Biochemist: The target is an archaeal hemerythrin-like domain-containing protein, with this sequence: MVDPIEIIKKEHQIIQKYISELDEMTYSVSVNVRDLSFMFKEVFRFLEQHEKKEELLFEALSDGGYEIAIEQVKFEHGDIKEKRDIVLKAINKGDEGEIKGVLHIECAELVDRIKAHILAEEGAMDKIRWDKVDKDTVEKIELLQIVPSRKLL

The starting minibinder is: MTKEEIEELVLEIIKIVRKKYKEELGLDPNKVYRLYFKIEGDKLSLYLRVIKANGLSESTKKYKFTIDIEDKDLEDLYNQYVDMFIEALKEQ

Predicted structure:
Amino acid sequence: MVDPIEIIKKEHQIIQKYISELDEMTYSVSVNVRDLSFMFKEVFRFLEQHEKKEELLFEALSDGGYEIAIEQVKFEHGDIKEKRDIVLKAINKGDEGEIKGVLHIECAELVDRIKAHILAEEGAMDKIRWDKVDKDTVEKIELLQIVPSRKLL
Amino acid sequence: MTKEEIEELVLEIIKIVRKKYKEELGLDPNKVYRLYFKIEGDKLSLYLRVIKANGLSESTKKYKFTIDIEDKDLEDLYNQYVDMFIEALKEQ
Repeated sequence: MVDPIEIIKKEHQIIQKYISELDEMTYSVSVNVRDLSFMFKEVFRFLEQHEKKEELLFEALSDGGYEIAIEQVKFEHGDIKEKRDIVLKAINKGDEGEIKGVLHIECAELVDRIKAHILAEEGAMDKIRWDKVDKDTVEKIELLQIVPSRKLL
Repeated sequence: MTKEEIEELVLEIIKIVRKKYKEELGLDPNKVYRLYFKIEGDKLSLYLRVIKANGLSESTKKYKFTIDIEDKDLEDLYNQYVDMFIEALKEQ
């Protein structure tokens, strides 16, 4: 089985790259609404796939006695989804003035929340060596069939 | 200047400061940095927010500078953001 912790870590690198591009947009004096909308929707499609398998992996690791705050992870995923929906609502209305305001405030806060969330997860995962995870936990995780998410086009 | 024009000015200054620190000094990869501002009445407040997150804890520090909008000066705003970054880099 491919190391599932390495799969999640590599996906964090992909997310960080796209979040960095979104972050640059949060500082822009002008915005291309179509480019923002496309990028925002694709980033969050990838993030949703990532979060689903991450929660399965982290729950199995937590059940096996590994130090992962799985309930805090799930809470933060929910918070990210709520903030995403605020931004997406503005994008879908198509009012450039409203989108610009949401970009500089709510979207900027969302970017910072995702960055901090990933840093916390990386800190927890850095304490876990896959080659030292107990056999019972490995067997449970193998049943999850964790594979890389499809990345943005 | 209108409120919108002031906001655009500050955003351009923020972009210049961010570029300076990306090119000249390494930001801590374990921290999240945000330059932002607020306009409240006749006051313009400049902020740097720094979030440090590790697996079990998160801490936030804010640096703030406030000026009367009528007294704004482009060079002063830039220097204030630079000073906040210098202070933040010295503390960790």

Structural biologist: All structures and effects here come from comparing computed models, not from measurement.

Biochemist: Does E12->K + I51->T in the binder enhance predicted affinity?

Structural biologist: No, it is greatly diminished. Binder E12 packs on target V29, but lysine makes no steady contact. Threonine keeps only a faint touch on target A116, and binder K22 loses its salt bridge to target E24. Either mutation could be responsible, so the starting design remains the parent.

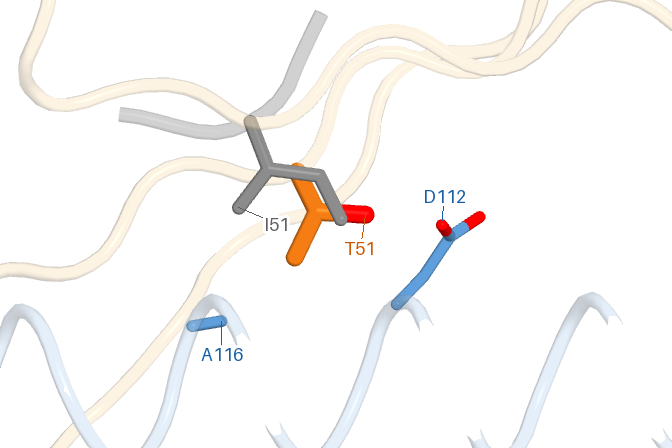
I51->T beside target D112 and A116, with the old side chain gray, the new one orange and target residues blue. These views use one predicted model apiece and draw its polar contacts as dashes; the text follows the consensus of the predictions, so the two can differ.

Biochemist: Does A53->V + K72->Y sacrifice predicted binding strength?

Structural biologist: No, predicted strength improves, and both are carried forward. On the binder's second strand, alanine packs on target A116, while valine also reaches L119 and A120. Position 72 makes no steady contact either way, so fuller hydrophobic packing is the likelier cause.

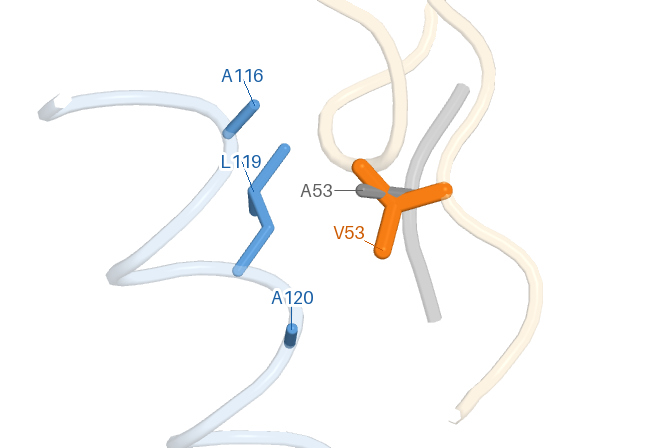
A53->V with target A116, L119 and A120.

Biochemist: Is K22->E + R34->M predicted to be enhancing, neutral or detrimental?

Structural biologist: Severely detrimental, with no reliable placement of the binder. In the parent, first-strand R34 forms salt bridges with target D23 and D112 and hydrogen bonds to T26, Y27 and the A108 backbone. Methionine cannot reproduce that network, and binder E22 would probably repel target E24.

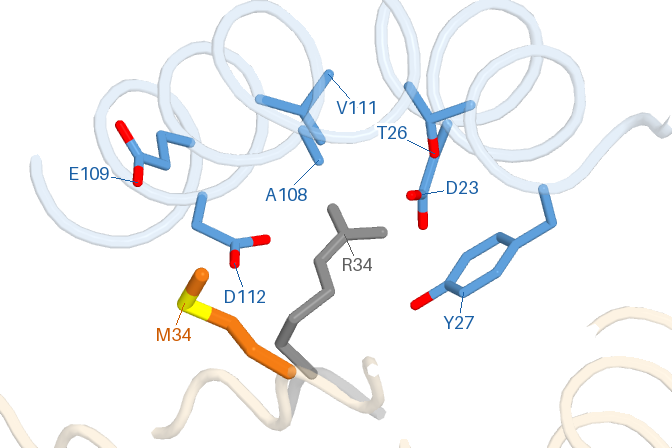
R34->M overlaid on the parent's pose, near target D23, Y27 and D112.

Biochemist: Going by the predictions, would I regret ordering E8->D + F37->H + L56->W?

Structural biologist: No, modelled binding improves, making this the parent. In a binder loop, leucine packs only on target A69, whereas tryptophan's broad ring also covers Q72, V73, A120, E121 and A124. Binder D8 keeps target V29 and adds a salt bridge to K100, while H37 makes no steady contact. Both gains may contribute.

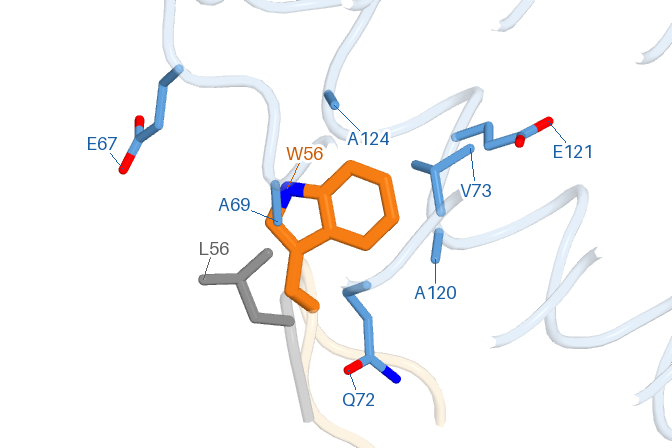
L56->W among target A69, Q72, V73, A120, E121 and A124.

Biochemist: Is K15->Y + P29->Y + E58->Q expected to bind more tightly than the parent?

Structural biologist: No, less tightly. The binder's first helix loses packing on target Y27 at positions 15 and 11. Glutamine reduces the E58 salt bridge with target R113 to a hydrogen bond, probably a weaker link. Position 29 still just grazes target L119.

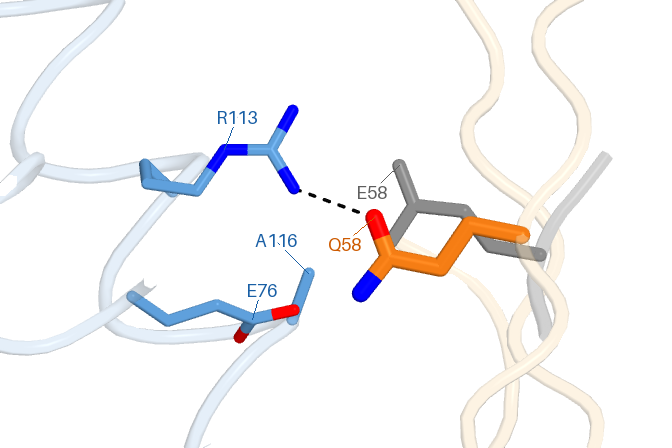
E58->Q near target E76, R113 and A116.

Biochemist: Does P29->F + R34->I + R49->K improve the modelled fit?

Structural biologist: No, predicted binding worsens sharply, and the pose is uncertain. Both binder arginines pair with target D112 in the parent. Lysine keeps the charge, but isoleucine offers that carboxylate no partner, which may explain the result.

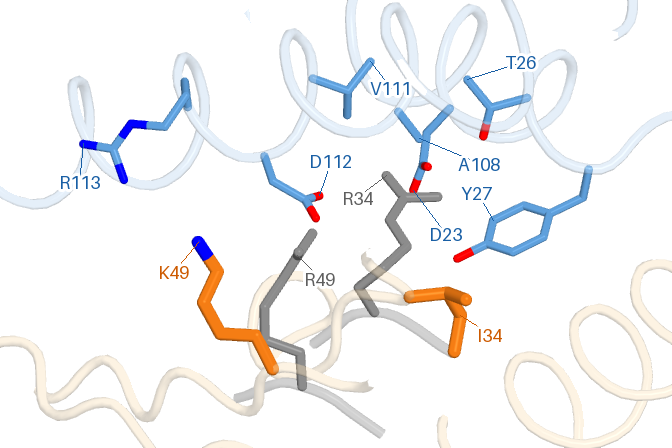
R34->I + R49->K overlaid on the parent's pose, near target D23, Y27 and D112.

Biochemist: Does E12->L + S57->K + Q92->N enhance predicted affinity?

Structural biologist: No, it is comparable, so the parent stays. Leucine packs on target V29 as glutamate does, suggesting that this contact needs no charge. The other two positions make no steady contact.

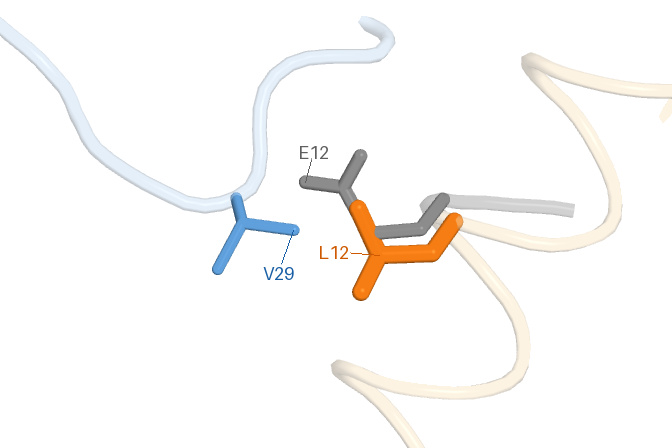
E12->L beside target V29.

Biochemist: Does R18->K + N54->T + I69->L cost any predicted strength?

Structural biologist: No, it is preserved, though without a gain to keep. On the binder's first helix, lysine retains arginine's salt bridge to target D23 and packing on Y27, but drops the bridge to E24, which seems dispensable. Binder positions 54 and 69 have no steady target partners.

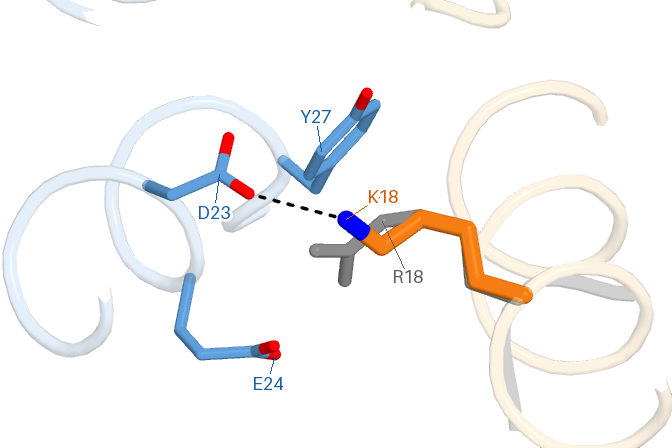
R18->K with target D23, E24 and Y27.

Biochemist: How would you classify the predicted effect of I14->Y + R34->Y + E58->D?

Structural biologist: Strongly detrimental, and no dependable pose emerges. In the parent, these positions pack on target Y27 and form salt bridges with D23, D112 and R113. The tyrosines may crowd the interface, and the shorter aspartate may fall short of R113.

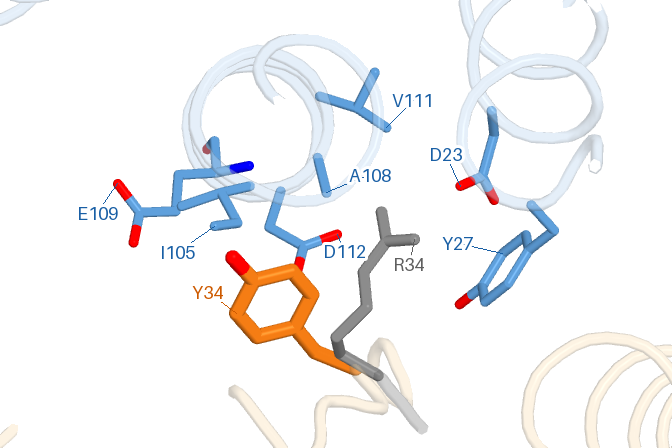
R34->Y overlaid on the parent's pose, near target D23, Y27 and D112.

Biochemist: Would I regret P29->F + N30->Q + V32->N, as far as modelled binding goes?

Structural biologist: Probably; it gets much worse, with no trustworthy pose. Binder P29 and N30 only brush target L119, but V32 packs on D112, K115 and A116. Burying polar asparagine there is plausibly costly, although F29 also appears in the poor sixth round.

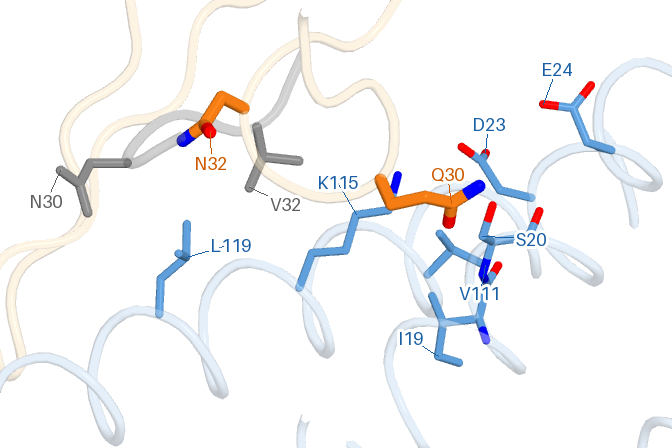
N30->Q + V32->N overlaid on the parent's pose, near target D23, K115 and L119.

Biochemist: Is R18->K + D42->E predicted to bind more tightly?

Structural biologist: No, just as tightly, and the parent stands. This time lysine keeps the salt bridges to both target D23 and E24, plus packing on Y27, while binder position 42 makes no steady contact. Either long, positive side chain appears to serve.

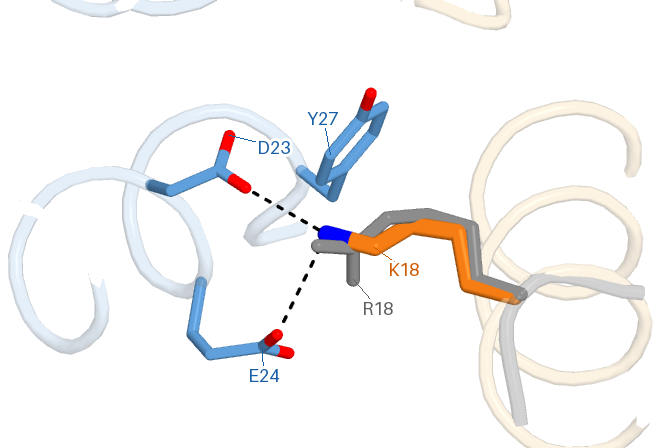
R18->K alongside target D23, E24 and Y27.

Biochemist: Does P29->K + W56->F improve complementarity in the model?

Structural biologist: No, predicted binding is essentially unchanged, so neither is kept. Phenylalanine covers tryptophan's patch except for target A124, suggesting that a smaller aromatic ring suffices. Lysine, like proline, only skims target L119.

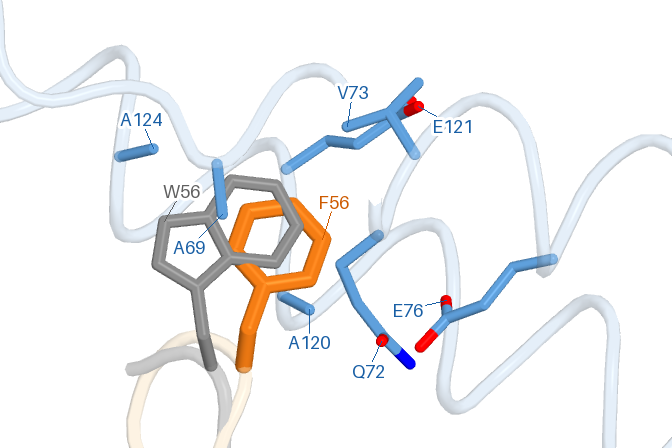
W56->F among target A69, Q72, V73, A120, E121 and A124.

Biochemist: Does I16->S + R34->T + E58->R show enhanced predicted affinity?

Structural biologist: No, it is much diminished. Threonine reduces the arginine network to packing and a hydrogen bond with target D112, though binder Y36 and H37 gain contact with target H104. Binder R58 pairs with target E76 instead of R113. Position 16 makes no steady target contact, but serine might destabilize the binder's helix. The causes cannot be separated here.

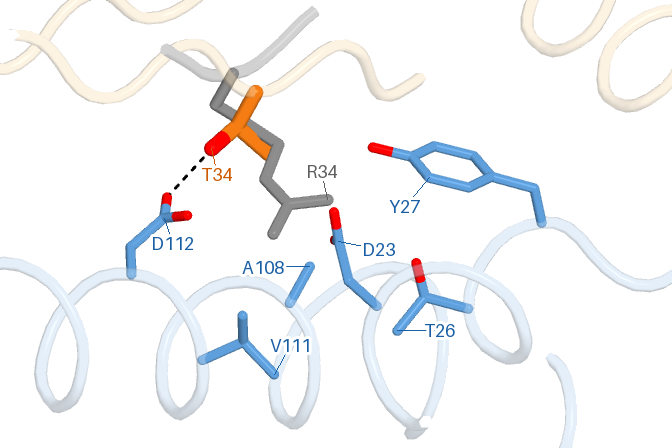
R34->T near target D23, Y27 and D112.

Biochemist: Does K15->I + N30->M + R34->M sacrifice predicted strength?

Structural biologist: Yes, heavily, and the binder cannot be placed with confidence. Methionine again removes the polar network around target D23 and D112, and isoleucine replaces a lysine that packs on target Y27. Two poor results with M34 make it the main suspect.

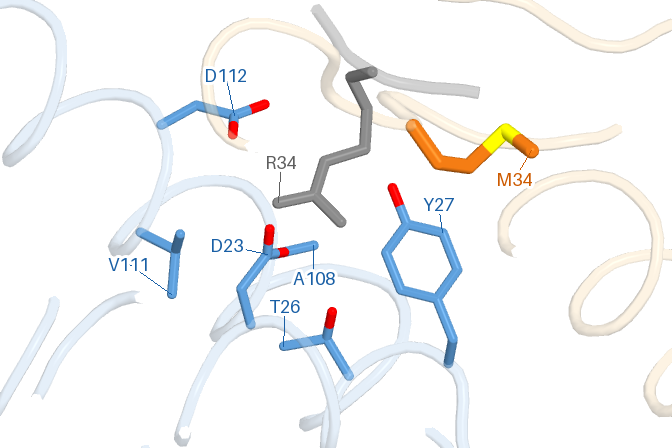
R34->M overlaid on the parent's pose, beside target D23, Y27 and D112.

Biochemist: Enhancing, neutral or detrimental: what is predicted for V32->I + R34->T + K62->I?

Structural biologist: Enhancing, and all three enter the parent. Isoleucine 32 keeps target K115 and A116, trading D112 for hydrophobic L119. Threonine hydrogen bonds to target D112, and again binder Y36 and the H37 backbone engage target H104, perhaps because the smaller residue lets the strand settle closer. Binder I62 makes no steady contact. So R34 is replaceable, and round thirteen's loss probably involves its other mutations.

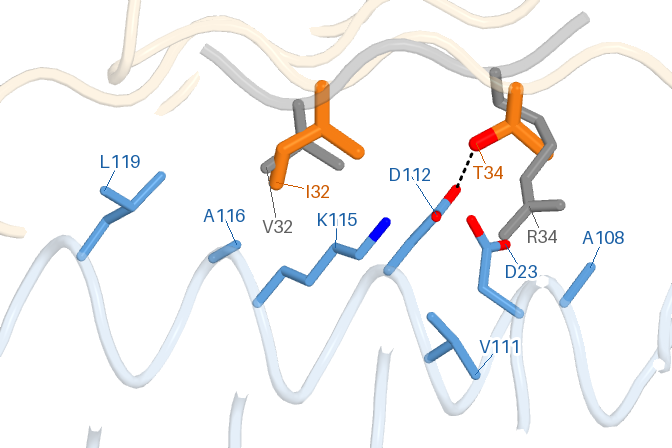
V32->I + R34->T with target D112, K115, A116 and L119.

Biochemist: Do the predictions suggest I'd regret E12->H + I14->V + I51->V?

Structural biologist: Probably; modelled binding falls steeply. Binder positions 12 and 11 both lose target V29. Valine 14 still packs on target Y27, but valine 51 no longer reaches D112. Packing thins on both helix and strand, so the blame may be shared.

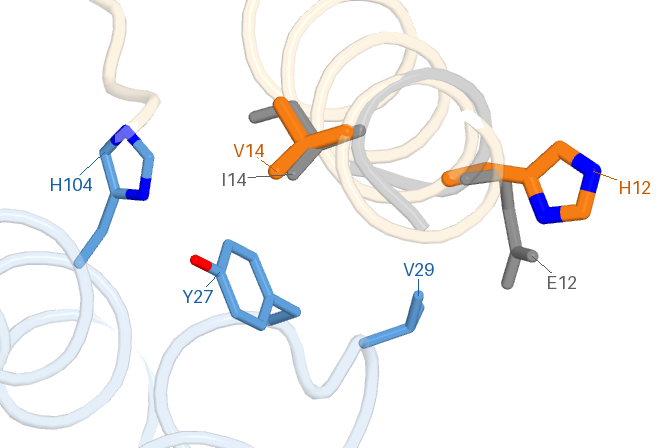
E12->H + I14->V near target Y27, V29 and H104.

Biochemist: Should E12->Y + T34->A + K38->V bind more tightly, according to the model?

Structural biologist: No, far less tightly. Tyrosine loses target V29, alanine lacks the hydroxyl that bonds to target D112, and valine gives up lysine's packing on target I105. Binder Y36 also leaves target H104. Any of these losses could matter.

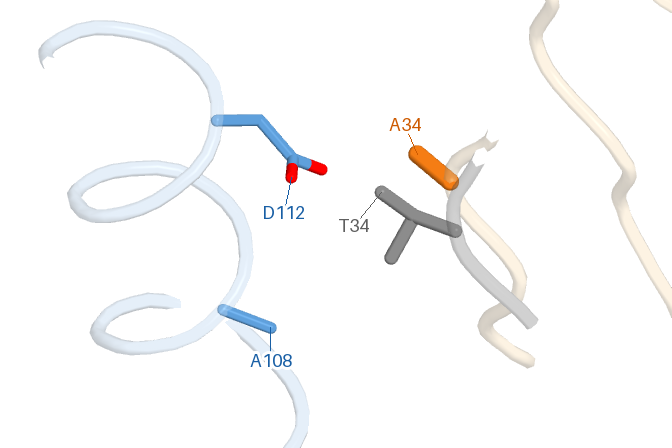
T34->A beside target A108 and D112.

Biochemist: Does I14->V + Y36->S + V53->A improve predicted complementarity?

Structural biologist: No, modelled binding worsens greatly. Valine still contacts target Y27, but serine forfeits tyrosine's packing on H104 and I105, and alanine keeps L119 while losing A116 and A120. Binder R49 also loses its salt bridge to target D112. The smaller side chains probably leave the interface underfilled.

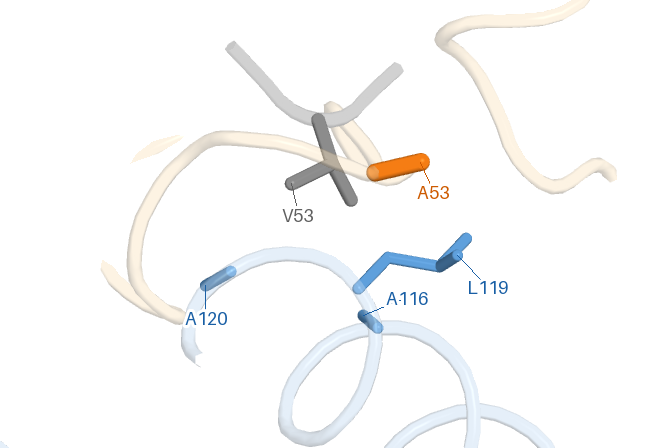
V53->A with target A116, L119 and A120.

Biochemist: Which design is best overall?

Structural biologist: The one from round fifteen, predicted to bind far better than the start, with a confidently modelled interface. It carries E8->D + V32->I + R34->T + F37->H + A53->V + L56->W + K62->I + K72->Y: MTKEEIEDLVLEIIKIVRKKYKEELGLDPNKIYTLYHKIEGDKLSLYLRVIKVNGWSESTKIYKFTIDIEDYDLEDLYNQYVDMFIEALKEQ

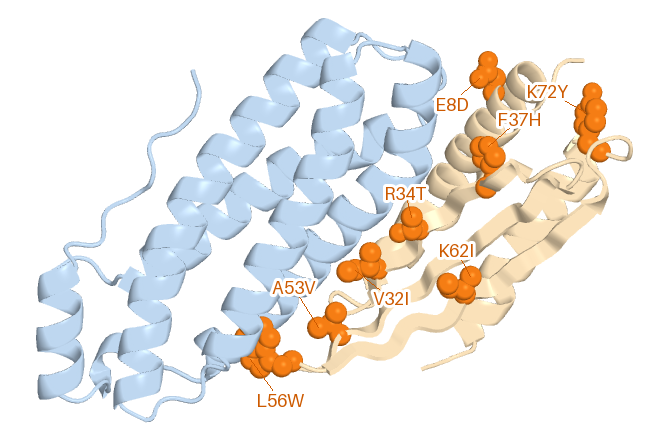
The final complex, with the target pale blue, the binder pale orange and side chains differing from the start as orange spheres.

Biochemist: What does this target want from a binder?

Structural biologist: The predictions favor hydrophobic packing supported by well-placed polar partners. Binder I32 and V53 cover the target surface around A116 and L119, with tryptophan or phenylalanine at 56 over A69, V73 and A120. Binder Y36, H37 and K38 engage target H104 and I105. On the binder's helix, L11, I14 and K15 pack on target Y27, and glutamate or leucine at 12 meets V29.

Among polar contacts, they favor binder T34 and R49 against target D112, a positive residue at 18 against D23, and binder D8 and E58 against target K100 and R113.

They disfavor variants with a nonpolar or aromatic residue at binder position 34, asparagine at 32, lysine, histidine or tyrosine at 12, or smaller side chains at 14, 36, 51 and 53. Mutations always come in groups here, so each preference is an inference.